# Side-chain substitutions in a minibinder against a thiazole biosynthesis protein

The target is a Eubacteriales protein annotated for 4-methyl-5(β-hydroxyethyl)-thiazole monophosphate biosynthesis. The site spans helices and loops, with exposed nonpolar side chains among polar and charged ones.

Target sequence: MAKVAVFIADGSEEVEAITPVDLLRRAKVDVDVVSVMDSLEISASRDVKITADKLIGEINFDDYDLLVLPGGVRGTNNLNACEVLKKQLVRFNDQGKGIAAICAAPTVFAGLGLLNGKTSTCNPGFWEELRANGADVIEDSKVVVNGNIITSQAMGTSVDFGLELVGYLCGEEEKESLRKNIRFGAI

Starting 67-residue minibinder: SMSPEEKEKFRLKMEIFDLTEAEWNKNPNFDVEAFIQRMKEKFKDTVLTKADVRFWVKASVIYLGTQ

Modelled complex:
Amino acid sequence: MAKVAVFIADGSEEVEAITPVDLLRRAKVDVDVVSVMDSLEISASRDVKITADKLIGEINFDDYDLLVLPGGVRGTNNLNACEVLKKQLVRFNDQGKGIAAICAAPTVFAGLGLLNGKTSTCNPGFWEELRANGADVIEDSKVVVNGNIITSQAMGTSVDFGLELVGYLCGEEEKESLRKNIRFGAI
Amino acid sequence: SMSPEEKEKFRLKMEIFDLTEAEWNKNPNFDVEAFIQRMKEKFKDTVLTKADVRFWVKASVIYLGTQ
């Protein structure tokens, strides 16, 4: 059974964080919500209070098949301040294991050099930052899959992003079944 | 790991975001160019260039507008 870590910090965008958790768990994927702060109690970007499952110091990264980073500028800043997370992102990419980010969070990948020569996307405010780090930015796709790297644009593409993560771990048949069951794209 | 200068740039970019968000929350149609000139003056003796300040304010405004 696949296992996923969805990281969360103070200032993370709550829809971008929770939507992947919800969709992956609907697909019966084992998901940990992992705080990079010194507390399980997170205040999201619009003051939604979220209790994480684990602190980052409590996990073994070898248990996971996919690492997921939600956006929010303040949340992304806090993720980018976490050296443990950044080292593991590089290690996962070197191993061909999944790494995914949405909105402002792909800038973490870009800053680590992980998007150099790779198709990817992010919030439009940061497209130029990705390009400055060598990314081939795709502006007209809601989600971009480049091998083990999955990126998306904003809160409004959170469902597309989560469904793509299900597809990545479970296959296209499971992704399509879930899409229909949650009525995404019905009329 | 980041150098001291990289850490300072990162902190300053976050400070600019906080100030831009505060201005946005007052009036999302605020005069962005006037605000950029104020921010260039505020950060003139920092590691950020005037171009850096302008770039980060504009990035912040675009981000805030997509929220």
């Amino acid at each position: 059974m696949a296992k996923v870590a969805v990281f969360i910090a103070d200032g993370s965008e709550e829809v971008e964080a929770i939507t992947p958790v919800d969709l992956l768990r609907r697909a019966k994927v084992d998901v940990d919500v992992v705080s990079v702060m010194d507390s399980l109690e997170i205040s999201a970007s619009r003051d939604v209070k979220i209790t994480a499952d684990k602190l980052i110091g409590e996990i073994n990264f070898d248990d996971y098949d996919l690492l997921v980073l939600p956006g929010g500028v303040r949340g992304t800043n806090n993720l980018n301040a976490c050296e443990v997370l950044k080292k593991q992102l590089v290690r996962f990419n070197d191993q061909g294991k999944g790494i995914a980010a949405i909105c402002a969070a792909p800038t973490v990948f870009a800053g680590l050099g992980l998007l150099n020569g790779k198709t990817s996307t992010c919030n439009p405010g940061f497209w130029e930052e990705l390009r400055a780090n060598g990314a081939d930015v795709i502006e007209d796709s809601k989600v971009v899959v480049n091998g083990n790297i999955i990126t998306s644009q904003a809160m409004g593409t959170s469902v597309d992003f989560g469904l793509e993560l299900v597809g990545y771990l479970c296959g296209e048949e499971e992704k399509e079944s879930l899409r229909k069951n949650i009525r995404f794209g019905a009329i | 790991s980041m150098s001291p200068e990289e850490k300072e740039k990162f902190r300053l970019k976050m400070e600019i975001f906080d100030l831009t968000e505060a201005e946005w929350n007052k009036n999302p149609n605020f005069d962005v160019e006037a605000f950029i000139q104020r921010m260039k003056e505020k950060f003139k003796d920092t590691v950020l260039t005037k171009a850096d300040v302008r770039f980060w304010v504009k990035a912040s405004v675009i981000y805030l507008g997509t929220q």

All structures and binding effects here come from computation, not experiment.

Initially, binder helix 1 lays F10, M14 and F17 across target V73, R74, N77 and N80, while its D18 and E21 form salt bridges with target R74. Binder helix 3 meets the target's N123 to E128 stretch through F55, W56, I62, Y63 and T66. Each design is compared with its parent, the best design so far.

## 1. F10Y/F17M

F10Y/F17M is a much poorer predicted binder. In the parent, F10 rests on target N77 and N80, and F17 on target V73 and R74. One substitution adds a hydroxyl and the other trades a ring for a flexible chain, but the design cannot be placed reliably, so the cause stays open.

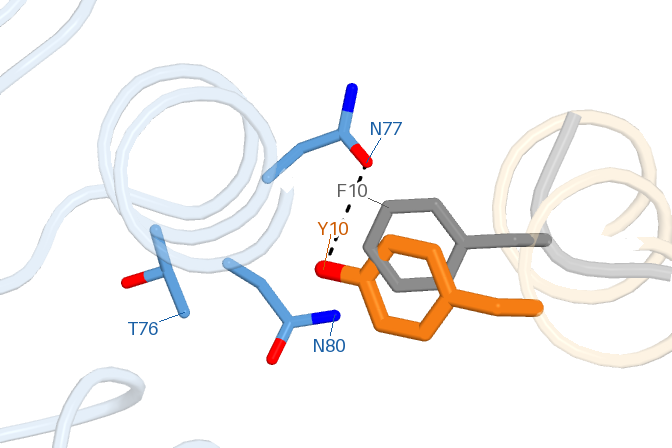
F10Y near target T76, N77 and N80, with the old side chain gray, the new one orange and target residues blue. Each close-up shows one of several predicted models, with close polar atoms joined by dashes; the discussion ignores those that don't recur across predictions.

## 2. D18E

D18E leaves predicted binding about the same, and the parent stays. The longer acid keeps its charge but only grazes target R74, suggesting that the D18 salt bridge is dispensable.

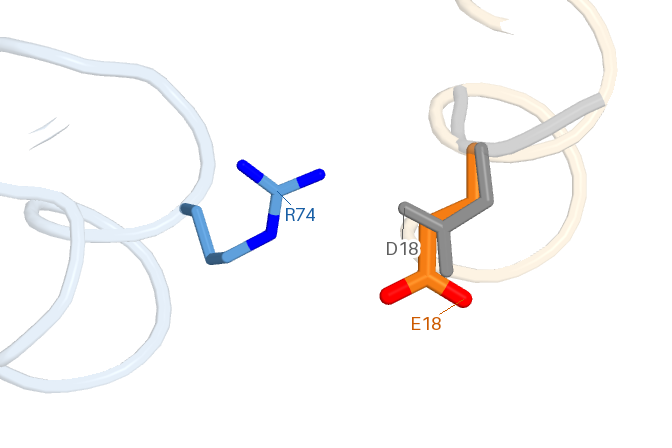
D18E beside target R74.

## 3. A59P

With A59P, predicted binding is essentially unchanged, and the substitution is not kept. Alanine skims target G125, whereas proline packs against target F126, and binder F55 comes off target E128. Gain and loss may cancel.

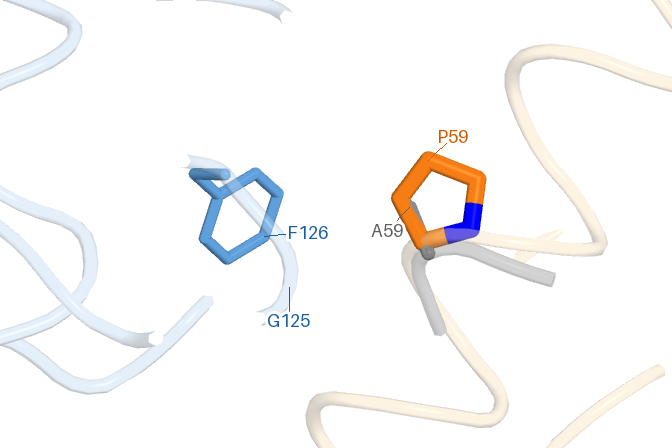
A59P with target G125 and F126.

## 4. D18E/I36T

D18E/I36T is a much better predicted binder and becomes the parent. E18 again gives up the salt bridge to target R74, and position 36, in helix 2, has no lasting target contact before or after. Elsewhere, binder K58 gains a salt bridge to target E128, while binder Y63 leaves target G72 and C103. Since D18E alone is neutral, I36T appears to matter, by itself or with E18, perhaps by shifting how the helices sit.

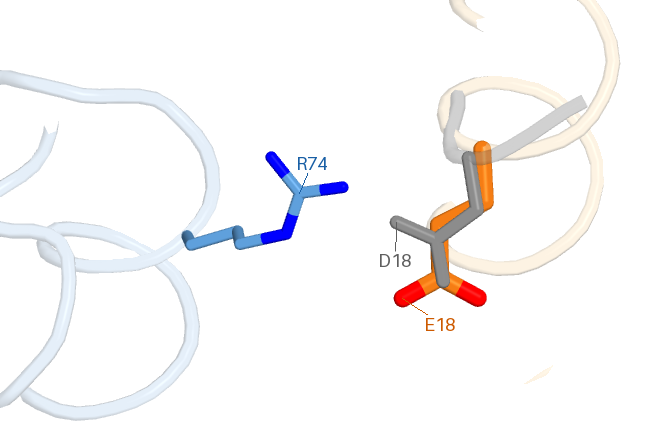
D18E next to target R74.

## 5. K40I/F55Q

K40I/F55Q gives a better predicted binder, and both substitutions carry forward. F55 lies against target E128 and E129; Q55 still packs against E128 and also hydrogen-bonds to it. An amide plausibly suits this acidic patch better than a phenyl ring. Position 40, in helix 2, makes no steady target contact as either residue, but could contribute indirectly.

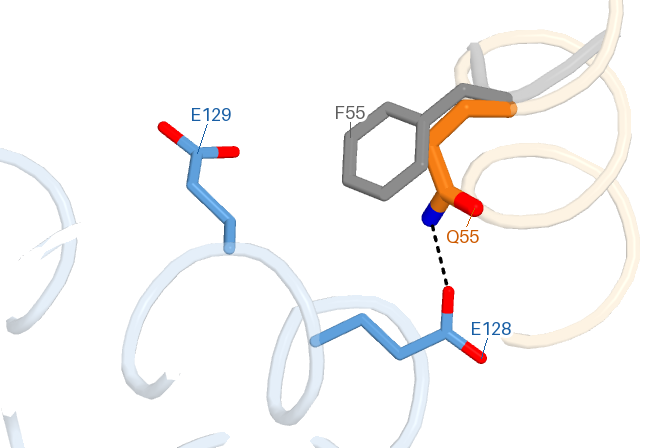
F55Q with target E128 and E129.

## 6. M14G

M14G is a poorer predicted binder. Methionine spans target V73, R74 and N77, while glycine hardly reaches N77. Lost packing probably explains this, and glycine may also loosen helix 1.

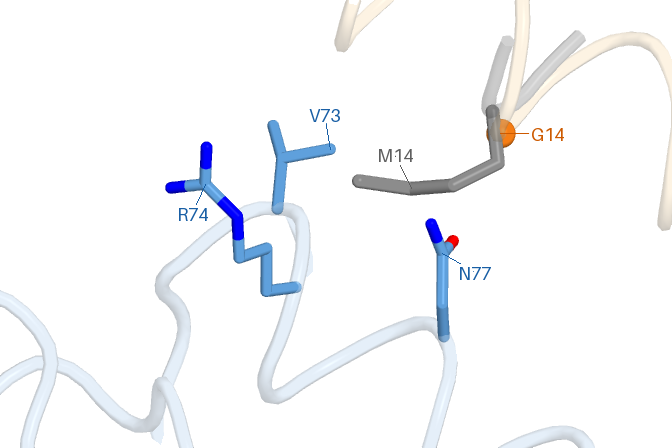
M14G opposite target V73, R74 and N77.

## 7. F10M/Y63I

F10M/Y63I makes a much poorer predicted binder. M10 only brushes target N77 and N80, where F10 packs. I63 keeps tyrosine's contact with target V73 and F126, but loses target N123 and, lacking a hydroxyl, the hydrogen bond to the V73 backbone. Binder Q67 also loses a hydrogen bond to target R46. Removing the tyrosine is a plausible cause, though it is not tested alone.

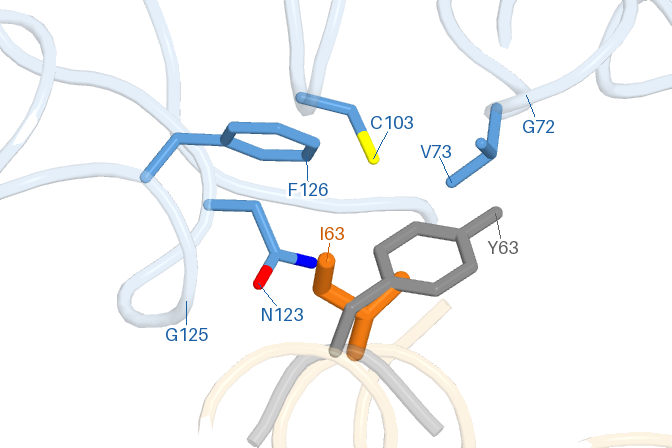
Y63I among target G72, V73, C103, N123, G125 and F126.

## 8. W56R/A59T

The W56R/A59T design is a poorer predicted binder. In the parent, W56 and A59 both sit against target F126. R56 only skims target V73 and F126, and T59 packs against target G125 instead. Uncovering the F126 ring may cost more than a new salt bridge from binder E18 to target R74 returns.

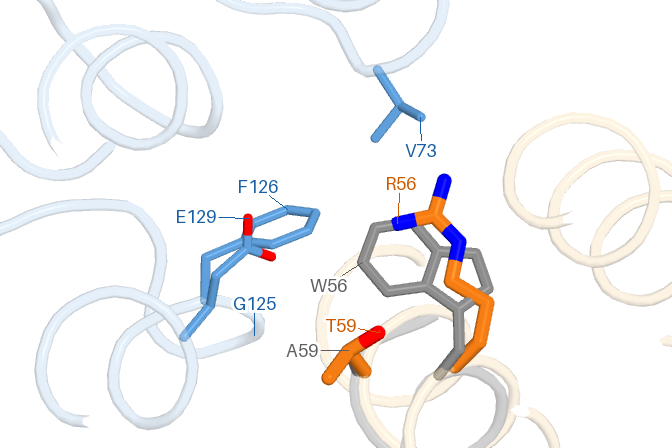
W56R and A59T with target V73, G125, F126 and E129.

## 9. F10A

F10A is a better predicted binder and becomes the parent. Alanine gives up the ring's packing on target N77 and N80, merely grazing N77. Binder T66 gains packing against target P124, while binder Q55 loses its packing on target E128. The local contacts do not explain the improvement; a smaller residue may let the binder settle differently.

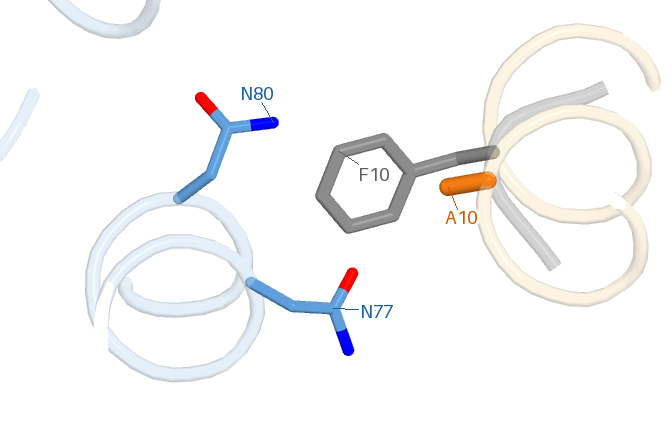
F10A beside target N77 and N80.

## 10. M14Q/T66S

M14Q/T66S yields a much poorer predicted binder. Q14 stays against target R74 but loses N77. S66 preserves the hydrogen bond to target N123 but, without threonine's methyl, no longer packs against target P124. Both remove nonpolar surface, and either could be responsible.

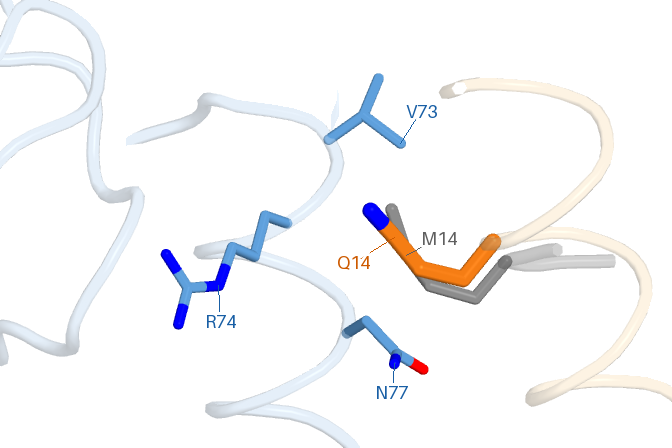
M14Q with target V73, R74 and N77.

## 11. A10Q/Q55L

A10Q/Q55L is a poorer predicted binder. Although longer than alanine, Q10 makes only glancing contact with target N77 and N80. L55 packs against target E128 but cannot supply glutamine's hydrogen bond, and binder T66 leaves target P124. This fits a polar preference at 55 without isolating it.

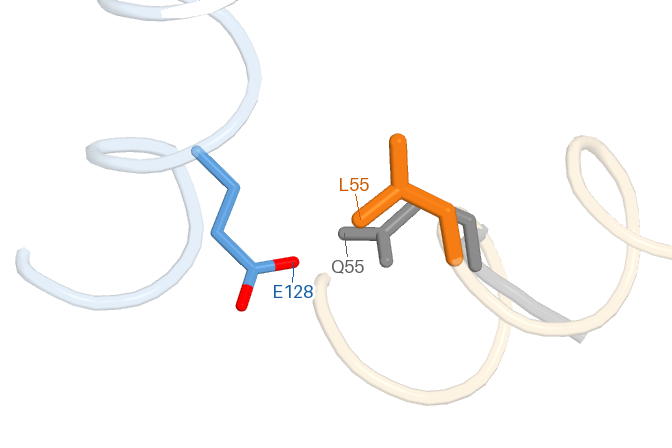
Q55L beside target E128.

## 12. A10P

A10P produces a poorer predicted binder. Both residues just brush target N77, so the contacts offer no explanation. Proline lacks a backbone NH and may disturb helix 1.

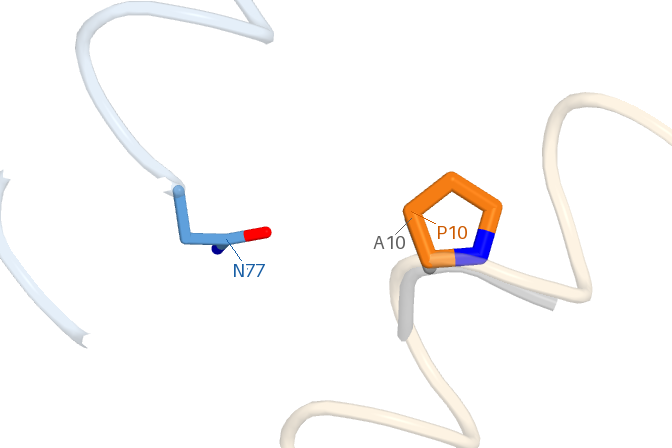
A10P near target N77.

## 13. M14W

With M14W, the design is a much poorer predicted binder. Tryptophan lies on target V73 and R74 rather than R74 and N77, and binder E21 loses its salt bridge to R74. The rigid indole may disrupt a pairing that flexible methionine accommodates.

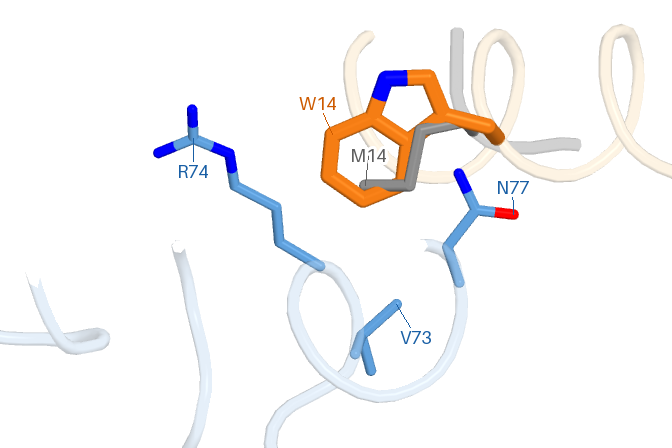
M14W opposite target V73, R74 and N77.

## 14. F17M/E18M

F17M/E18M is a poorer predicted binder. M17 keeps the contact with target V73 and adds target F126, while M18 loses glutamate's slight touch on target R74. Binder K13 and W56 now engage target E129, but the binder-to-target pairings of E21 with R74, Q55 with E128 and W56 with F126 disappear. The rearrangement seems an unfavorable trade, attributable to neither substitution alone.

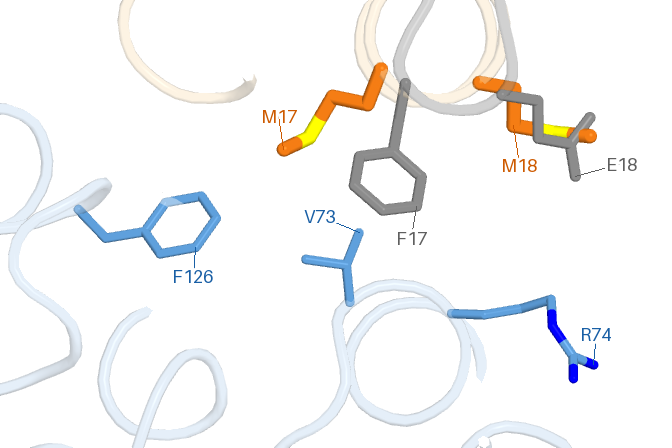
F17M and E18M with target V73, R74 and F126.

## 15. F17D

F17D gives a much poorer predicted binder. The parent's ring covers target V73, whereas the aspartate design has no dependable bound arrangement. A short, charged side chain is probably ill suited to that nonpolar surface, even with target R74 nearby.

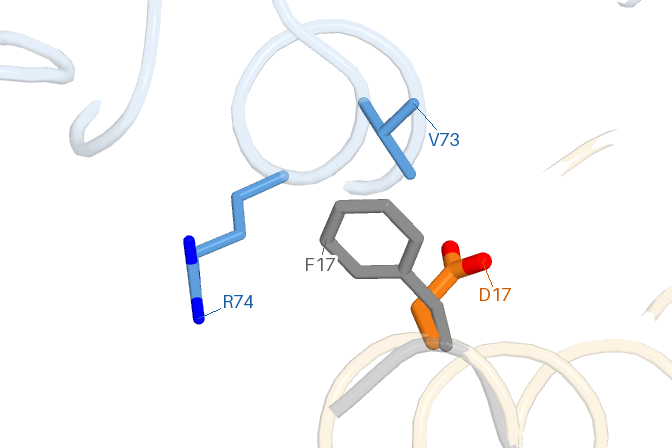
F17D laid onto the parent's pose, with target V73 and R74.

## 16. E21G/A59T

The E21G/A59T design is a much poorer predicted binder. It removes the carboxylate that pairs with target R74 and puts a branched residue where alanine meets target F126. Either could hurt, and the modelled placement is too uncertain to reveal new contacts.

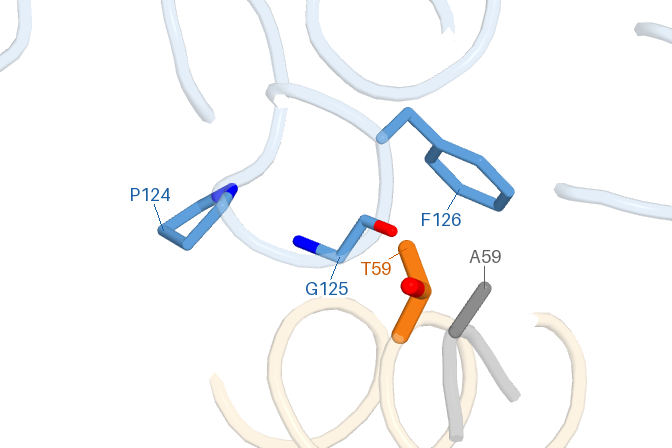
A59T laid onto the parent's pose, with target P124, G125 and F126.

## 17. K58Y

K58Y is a poorer predicted binder. Lysine forms a salt bridge with target E128, while uncharged tyrosine finds no steady partner. Hydrogen bonds from binder Q55 to target E128 and binder Q67 to target R46 also vanish, suggesting that the lysine helps position helix 3.

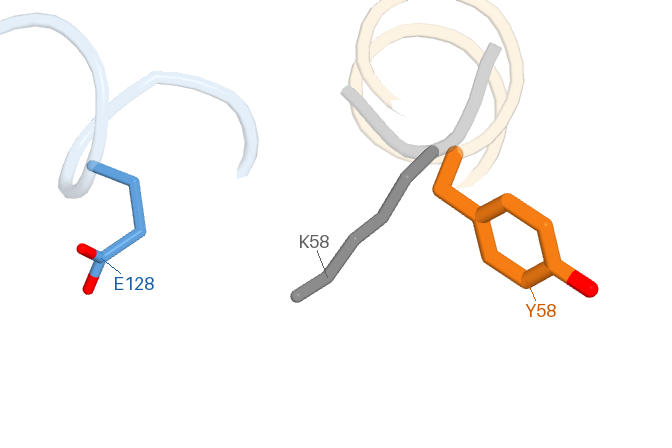
K58Y near target E128.

## 18. M14S/E21A

M14S/E21A makes a much poorer predicted binder. Serine scarcely reaches target N77, where methionine packs on both N77 and R74, and alanine cannot replace glutamate's salt bridge to target R74. Stripping both packing and charge pairing from that arginine is the likely cost.

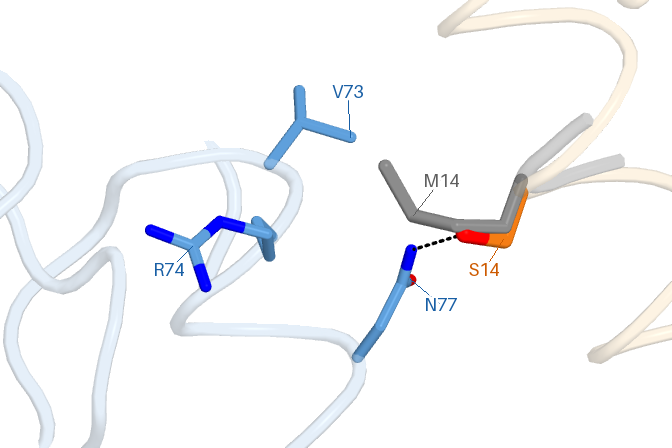
M14S with target V73, R74 and N77.

## The best design and what the target favors

Design 9 is the best overall, a much better predicted binder than the start, with a confidently modelled interface. It carries F10A/D18E/I36T/K40I/F55Q.

Final sequence: SMSPEEKEKARLKMEIFELTEAEWNKNPNFDVEAFTQRMIEKFKDTVLTKADVRQWVKASVIYLGTQ

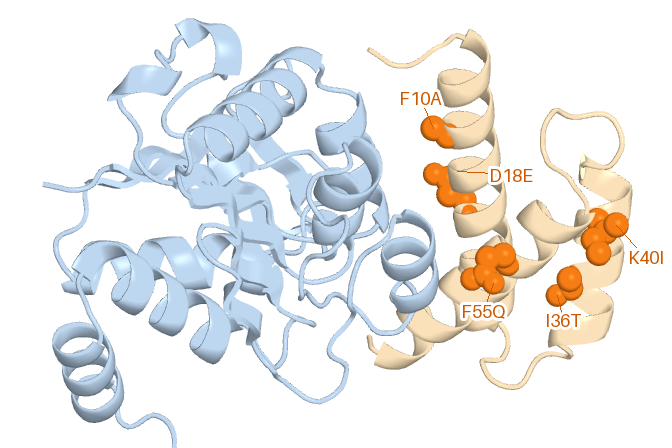
The final complex, with the target pale blue, the binder pale orange and side chains that differ from the start as orange spheres.

On binder helix 1, the predictions favor flexible, nonpolar M14 against target R74 and N77, a hydrophobic ring at 17 over target V73, and an acid at 21 paired with R74. Position 10 does best as alanine, and position 18 needs no salt bridge.

On helix 3, they favor positive K58 and hydrogen-bonding Q55 facing target E128, with W56 and A59 on target F126. Binder Y63 hydrogen-bonds to the target's V73 backbone, and binder T66 engages target N123 and P124. Binder I62 covers target P124 and G125 but is never varied. The evidence for binder positions 21, 55, 56, 63 and 66 comes from paired substitutions and is less certain, and any benefit from T36 or I40 is presumably indirect.

The predictions disfavor proline at binder position 10, either glycine or bulky tryptophan at 14, aspartate at 17, and exchanging the positive charge at 58 for tyrosine.